The target is UDP-N-acetylglucosamine transferase subunit ALG13 from Blastocladiales.

Target sequence: MHAFVTVGTTTFPALVDSILSPPTLAQLAKLGYTSLTIQAGAYEPTIPPNAPLSVRVFAYAPSLTDEVARAHLVVTHAGAGCLLEALRAPGGERKVIAVVNGALMDNHQRELALELHLRGHLVSCEPESLDQALAAVHHVALIPFPLQAKDRFPSVLAQVIFDAA

Starting minibinder sequence: VSEVIQVLTDILTAASMSDSSKGGSYEIIFRKGRKKLKSIIKKAKKTGDKEAERSGKRAKRKVKKAERELRRQ

Structure prediction before any mutation:
């Protein structure tokens, strides 16, 4: 199984450091993950030596579509557009964890992540609770998000309504 | 999670299910959403809940902005 972690266009060291912590990497390997790819933006993390799975880090790409499409788990910074594209699961079920940055006031991204969690579409957490979220998202059956539209409008709508300026 | 965010999430969910080529479907979704936001704002004014009133008004503006983005397509 493959895991993909993205911070979008932001810098989110707490998320990147949490996923790269030795206990979390061991947990991923125990859950059956053989590879982890992290899109970390401008943050340059230290990859622990002797990781129990393959770890790849990159800063940016023109598109994240291929990384999301091959992933069995997406862990994201809770950007509304990233959440929708992670929840788009053509041909298969993908697990989604939304990691919220609790430091942002009036952040509708956090509230959207929590509401989608309450509706059963994903698991949301703060970076400090990522190990608990990894267990929870593999324990429960997630409810598919009904993303049937083929155009970009749902992503634009999500960004306009939920992403802060 | 606030009632405003629940309405906004409902709008997003309905739009995600819609065929975008059917403009009438989007119009109904936005009209229903705006009506719910107006009701929340009215309740907040009546009870003196300034935070709920401010949140509802901000959400209404964001929904209008999203409607303009739809029409530009």
């Amino acid at each position: 199984m493959h895991a993909f972690v993205t911070v979008g266009t932001t810098t989110f060291p707490a998320l990147v450091d949490s996923i790269l912590s030795p206990p979390t990497l061991a947990q991923l390997a125990k859950l059956g993950y053989t590879s982890l790819t992290i899109q970390a933006g401008a943050y340059e993390p230290t990859i622990p030596p002797n990781a129990p799975l393959s770890v790849r880090v990159f800063a940016y790409a023109p598109s994240l579509t291929d990384e999301v499409a091959r992933a069995h788990l997406v862990v994201t910074h809770a950007g509304a557009g990233c959440l929708l594209e992670a929840l788009r699961a053509p041909g298969g079920e993908r697990k989604v964890i939304a990691v919220v940055n609790g430091a942002l006031m009036d952040n509708h991204q956090r509230e959207l992540a929590l509401e989608l969690h309450l509706r059963g579409h994903l698991v949301s957490c703060e970076p400090e609770s990522l190990d608990q979220a990894l267990a929870a998202v593999h324990h429960v059956a997630l409810i598919p998000f009904p993303l049937q539209a083929k155009d970009r409008f749902p992503s634009v709508l999500a960004q306009v309504i939920f992403d802060a300026a | 999670v606030s009632e405003v965010i629940q309405v906004l999430t409902d709008i997003l969910t309905a739009a995600s299910m819609s065929d975008s080529s059917k403009g009438g479907s989007y119009e109904i979704i936005f009209r229903k959403g705006r009506k719910k936001l107006k009701s929340i704002i009215k309740k907040a004014k009546k009870t003196g809940d300034k935070e709920a009133e401010r949140s509802g008004k901000r959400a209404k503006r964001k929904v209008k902005k999203a409607e303009r983005e739809l029409r530009r397509q």

Every structure and binding outcome here comes from computation, and none has been measured.

Q: What does T9I+K65V do to the starting binder, our first incumbent?

A: Predicted binding is much weaker. In the binder's first helix, T9 packs against target E115 and R119; isoleucine keeps E115 but trades R119 for L112 and F162. In the third helix, V65 rests on target V160 as lysine does. Elsewhere, binder Q6 loses its backbone hydrogen bond to target R119, and binder T13 leaves target P146. Either substitution could be responsible.

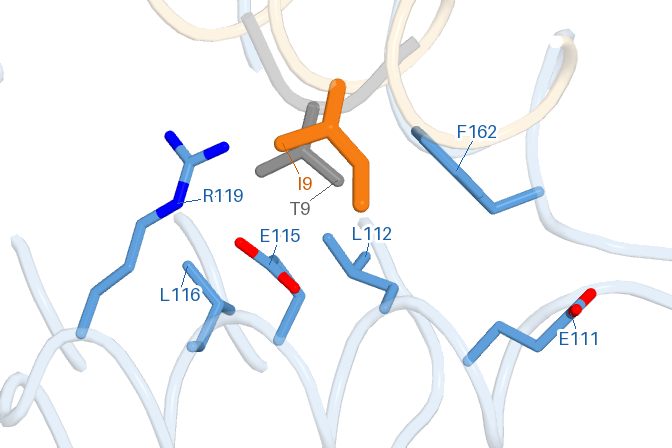
T9I is shown among target L112, E115, R119 and F162, with the old side chain gray, the new one orange and target residues blue. These views use one predicted model apiece and draw its polar contacts as dashes; the text goes by what most predictions agree on, which may be fewer bonds.

Q: How does T9V+K65L fare at the same positions?

A: Predicted binding is about the same, so the incumbent stays. Valine is close to threonine in shape, with a methyl replacing the hydroxyl, and it keeps target E115 and R119 while adding F162. Binder L65 still packs on target V160.

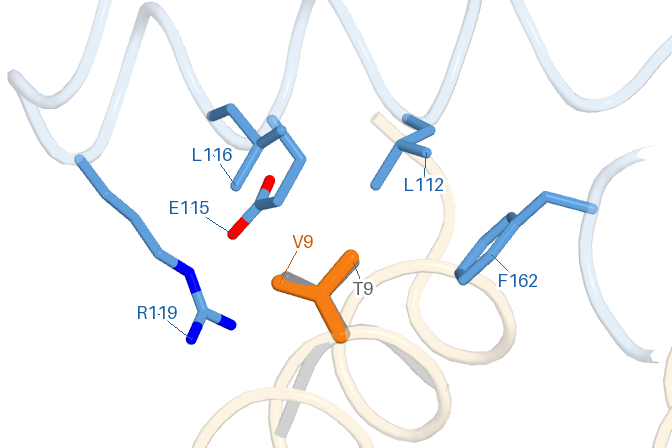
T9V is shown with target E115, R119 and F162.

Q: What comes of Y26F, in the binder's second helix?

A: The calculation is essentially indifferent. Either ring packs against target F153, which suggests that the tyrosine hydroxyl contributes little.

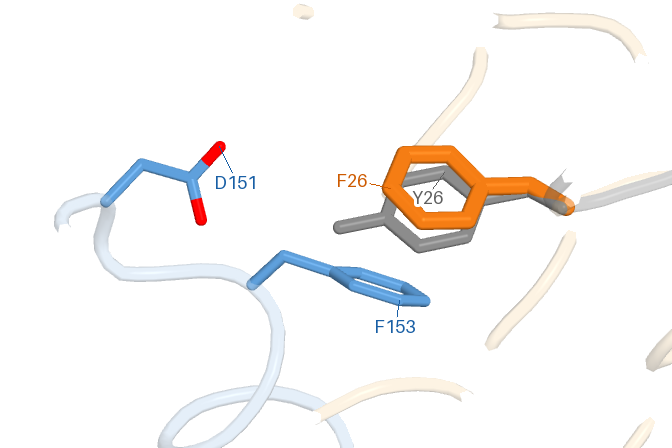
Y26F is shown beside target D151 and F153.

Q: What about K65R?

A: By the model, the variant is about as likely to bind as the incumbent. Arginine keeps the positive charge and lies against target V160 just as lysine does, finding no new partner.

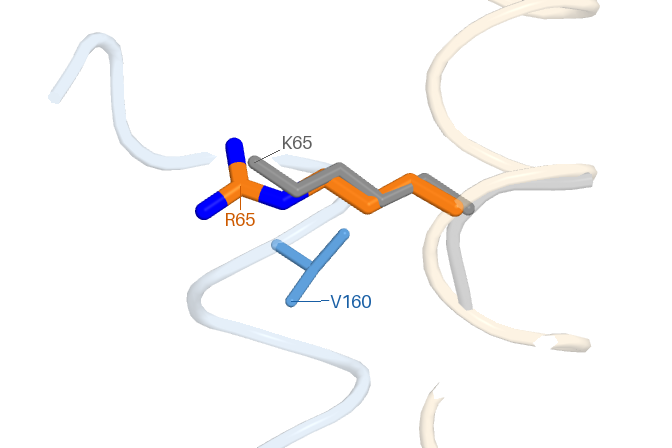
K65R is shown next to target V160.

Q: What does T9I do alone?

A: It is predicted to weaken binding sharply. The binder's isoleucine again touches target L112, E115 and F162 while giving up R119. This substitution is therefore enough for a loss like that of the first step. Its extra carbon may prevent the helix from settling as it does with threonine or valine.

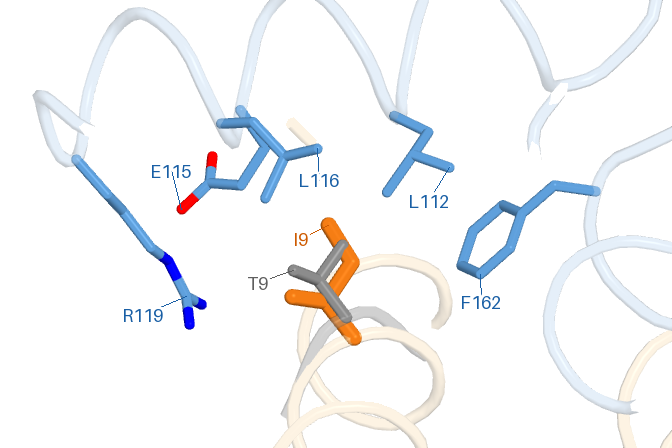
T9I is shown with target L112, E115, R119 and F162.

Q: How is A15D, in the binder's first helix, received?

A: It is strongly disfavored by the calculation, and the binder can no longer be placed reliably. The alanine only grazes target A149, F153, P154 and L157. Those neighbors are all nonpolar, so an aspartate would probably shed water without finding a partner for its charge.

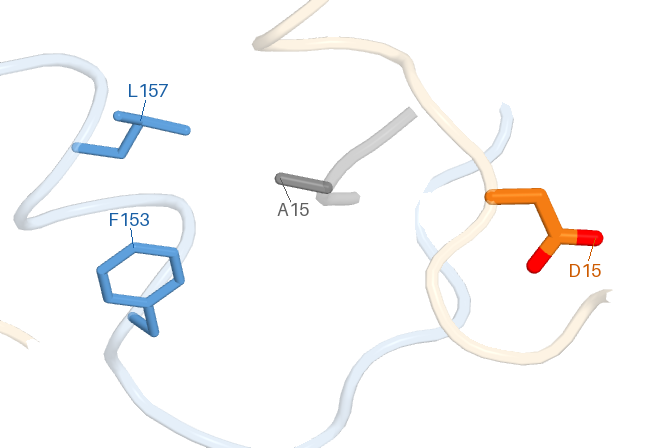
A15D, overlaid on the earlier pose, is shown near target F153 and L157.

Q: What happens with V1S+T9V?

A: Predicted binding is stronger, and this design becomes the incumbent. At the binder's N-terminus, V1 packs on target L114, E115 and L118, whereas serine hydrogen-bonds to E115, a natural match of donor and carboxylate. Binder V9 again adds target F162 to E115 and R119. Since T9V changes little when paired with K65L, the serine may matter more, but neither substitution is tested alone.

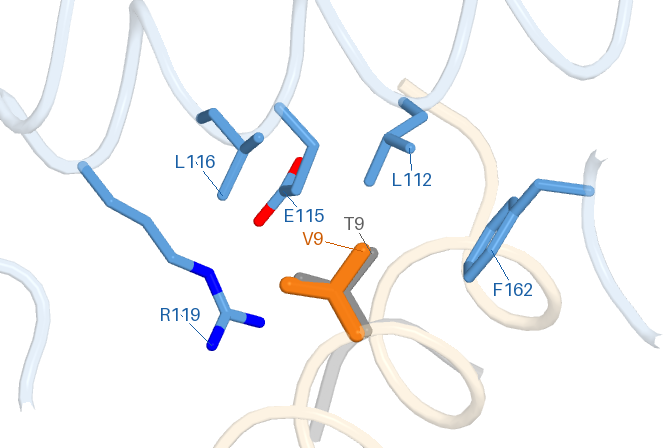
T9V is shown amid target L112, E115, L116, R119 and F162.

Q: Where does V9D+L12W take the new incumbent?

A: The variant is far less likely to bind, by the model, and it has no dependable pose. In the incumbent, binder V9 packs on target E115, R119 and F162, and L12 sits against target L84, L157 and A158. Aspartate would bring a negative charge close to E115, and tryptophan may be too large for the leucine's hydrophobic niche. Their effects cannot be separated.

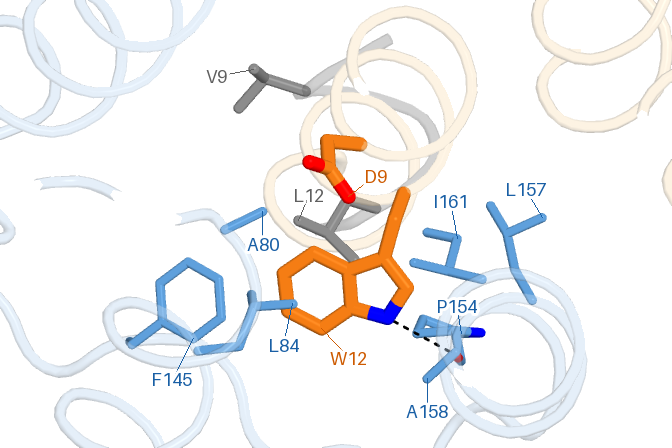
L12W and V9D are shown, with target L84, F145, L157 and A158 among the residues drawn.

Q: What is the effect of V9I?

A: It is predicted to weaken binding. Isoleucine once more exchanges target R119 for L112. Binder Q6 swaps its backbone hydrogen bond to target R119 for other hydrogen bonds to E115 and R119, binder K62 gains one to the backbone of target A164, and binder T13 loses target P146. The new bonds evidently fail to compensate, and position 9 appears to have a tight size limit.

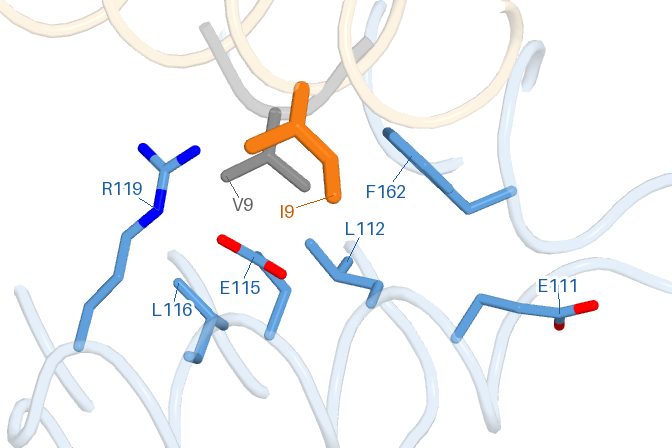
V9I is shown with target L112, E115, R119 and F162.

Q: How does K62Y+E69D, in the binder's third helix, turn out?

A: Predicted binding is much weaker, and the binder docks differently. K62 packs on target I161 and hydrogen-bonds to its backbone. Tyrosine instead bonds to the backbone of target A78 and A80 and packs on G79, A80, Q109 and L112. Binder position 69 goes from no stable contact to brushing target T9. Losing the lysine's hold may contribute, though both substitutions and the shifted pose are entangled.

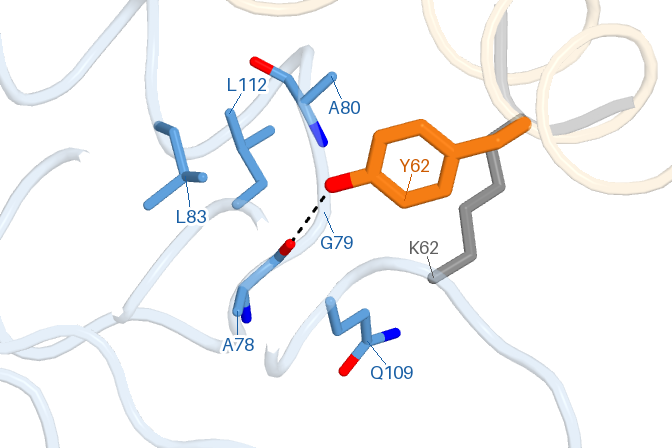
K62Y is shown near target A78, G79, A80, Q109 and L112, with the old binder overlaid on the new pose.

Q: What does R58L do in that same helix?

A: Predicted binding hardly moves. The binder's arginine forms a salt bridge with target D106, while leucine makes only glancing contact with target H108. The bridge seems dispensable, perhaps because water competes well for both charges.

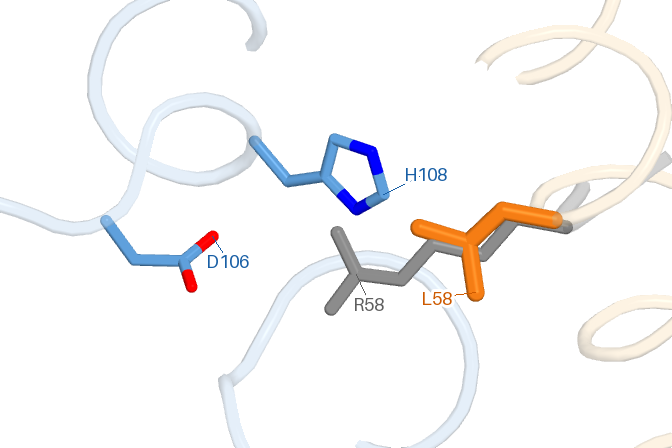
R58L is shown with target D106 and H108.

Q: And Q6P+K62R?

A: The pair is disfavored by the calculation. Binder R62 reproduces the lysine's contacts with target I161, and P6 keeps the backbone hydrogen bond to target R119 while packing on E115. Farther along, binder V9 loses target F162, and binder S16 loses target F145 and its backbone pairing with A149, although binder L12 and S16 pick up target P154. Proline may distort the first helix, but this step does not isolate it.

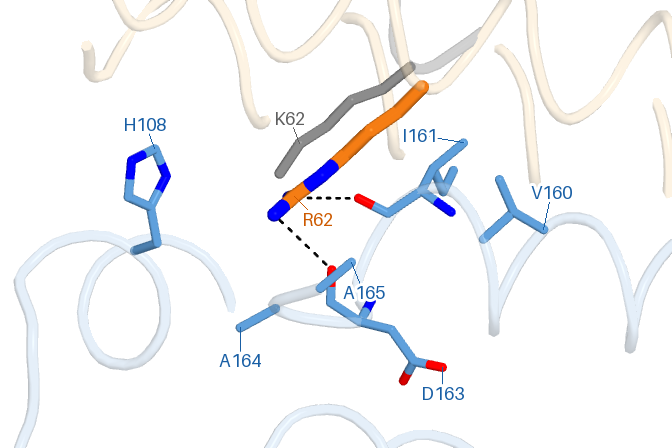
K62R is shown near target V160, I161 and A164.

Q: How does A15S compare with the incumbent?

A: It is about equally likely to bind, by the model. Where alanine lightly touches target A149, P154 and L157, serine packs on target F153. Set beside A15D, this suggests that the position accepts a small neutral side chain, even a polar one, but not aspartate's charge or added bulk.

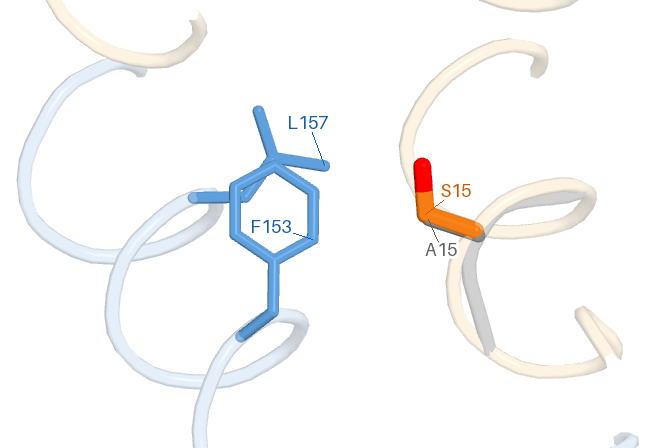
A15S is shown next to target F153 and L157.

Q: What does Y26R bring?

A: It is predicted to strengthen binding, and the variant takes over as incumbent. The binder's arginine still packs against target F153 and adds a salt bridge to D151, in the loop just before it. Binder A15 and S18 also settle onto F153, and L12 onto target P154. Tyrosine and phenylalanine perform alike here, so the gain plausibly comes from a side chain that both covers the ring and pairs with the acid.

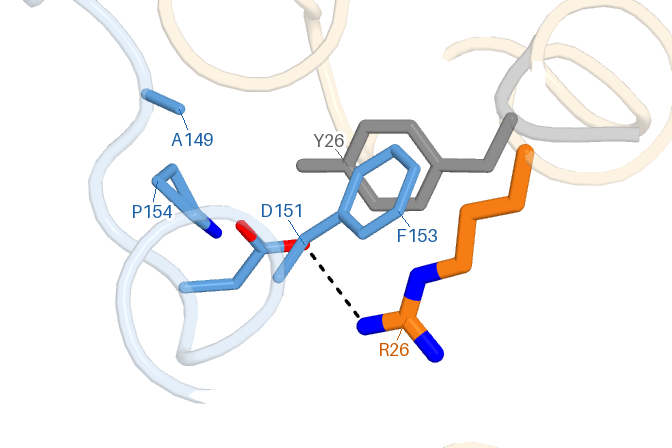
Y26R is shown with target D151, F153 and P154.

Q: What follows from F30E+A66E?

A: Predicted binding is far weaker, with no trustworthy placement of the binder. In the incumbent, F30 on the second helix covers target F153 and L157, and A66 on the third meets target V160. Both substitutions put a negative charge against a hydrophobic surface, which is probably costly, though their shares are unknown.

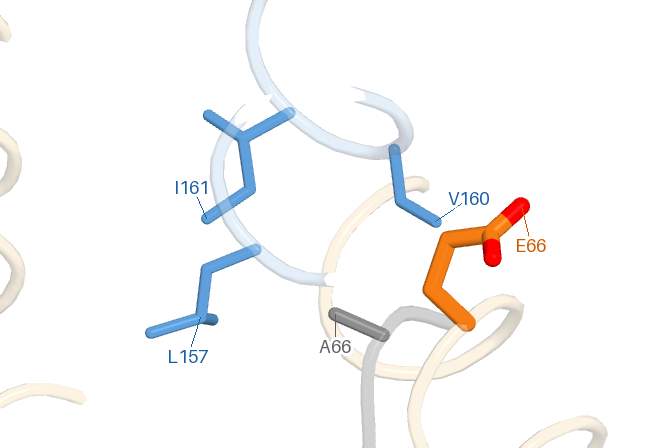
A66E, overlaid on the earlier pose, is shown near target L157, V160 and I161.

Q: What is the result of R26Y+R71K?

A: The variant is less likely to bind, by the model. Tyrosine retains target F153 but loses the salt bridge to D151, and binder A15, S18 and I29 all drop their packing on F153. Neither residue at binder position 71 holds a steady target contact. Position 26 is thus the likely cause, mirroring the result of Y26R.

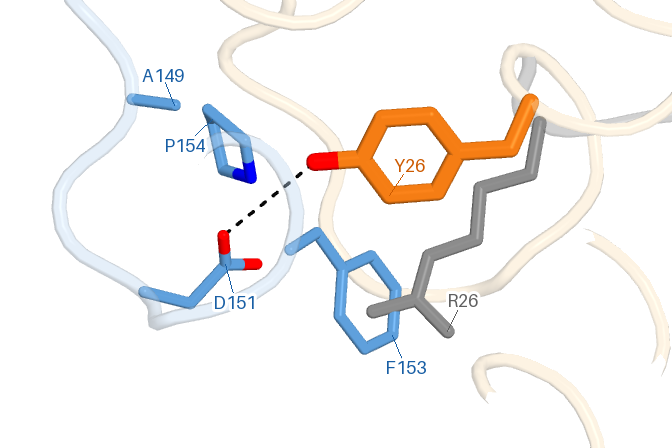
R26Y is shown with target D151, F153 and P154.

Q: How does I5M, in the binder's first helix, perform?

A: Predicted binding is essentially unchanged. Isoleucine packs on target E111, and the longer, more flexible methionine also reaches H108, L112 and F162. Small gains and losses occur elsewhere. The wider reach earns nothing, for reasons the contacts do not reveal.

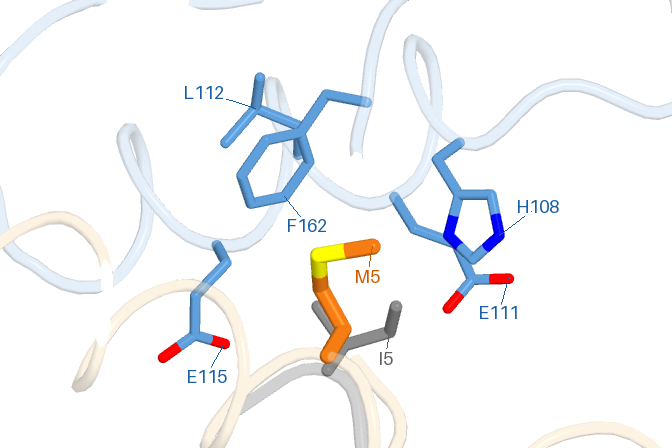
I5M is shown among target H108, E111, L112 and F162.

Q: What does Q6W+S18L do?

A: It is predicted to weaken binding. Binder W6 keeps the backbone hydrogen bond to target R119 and adds a hydrogen bond to E115. In the loop after the binder's first helix, position 18 trades packing on target F153 for backbone pairing with A149. The lost F153 contact is a doubtful explanation, since I5M loses it without penalty, and the cause remains unclear.

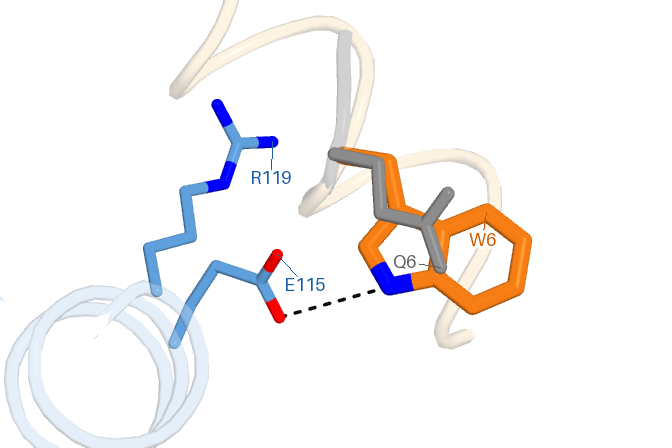
Q6W is shown beside target E115 and R119.

The best design overall carries V1S+T9V+Y26R. Its predicted binding is much stronger than that of the starting binder, and its interface is modelled with confidence.

Final sequence: SSEVIQVLVDILTAASMSDSSKGGSREIIFRKGRKKLKSIIKKAKKTGDKEAERSGKRAKRKVKKAERELRRQ

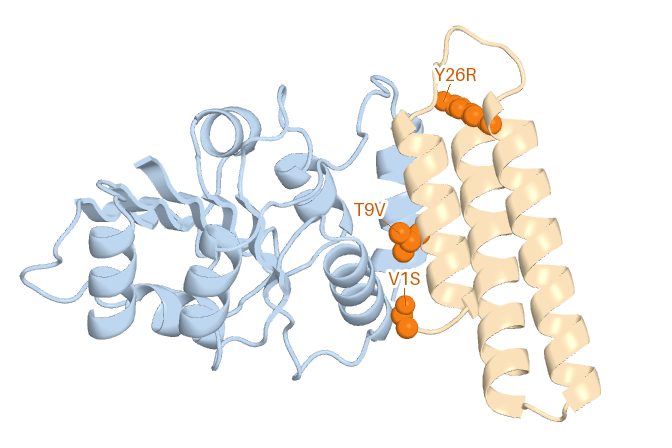
The final complex is shown with the target pale blue, the binder pale orange and the side chains changed by V1S+T9V+Y26R as orange spheres.

The predictions favor a binder that covers the target's hydrophobic helical surface from F153 to F162. Binder L8, I11, L12, I29, F30, A66 and L70 supply the nonpolar side chains, with L12 also reaching target L84. Position 9 is best kept to the size of valine or threonine, and position 15 small and neutral, as alanine or serine.

Around this core, the calculation favors well-placed polar partners. The clearest is arginine at binder position 26, which serves both target D151 and F153. Serine at position 1, bonded to target E115, is favored together with V9. The best design also keeps binder Q6 and D10 engaged with target R119, S16 paired with the backbone of target Q148 and A149, and K62 bonded to the backbone of target I161. Binder positions 5, 58 and 65 appear more forgiving.

The predictions argue most directly against isoleucine at binder position 9 and aspartate at 15. With less certainty, because they are tested only in pairs, they also discourage acids at 9, 30 and 66, bulky aromatics at 12 and 62, and proline at 6. Extra contacts alone do not assure stronger predicted binding; the size and charge of each side chain have to suit its place on the target.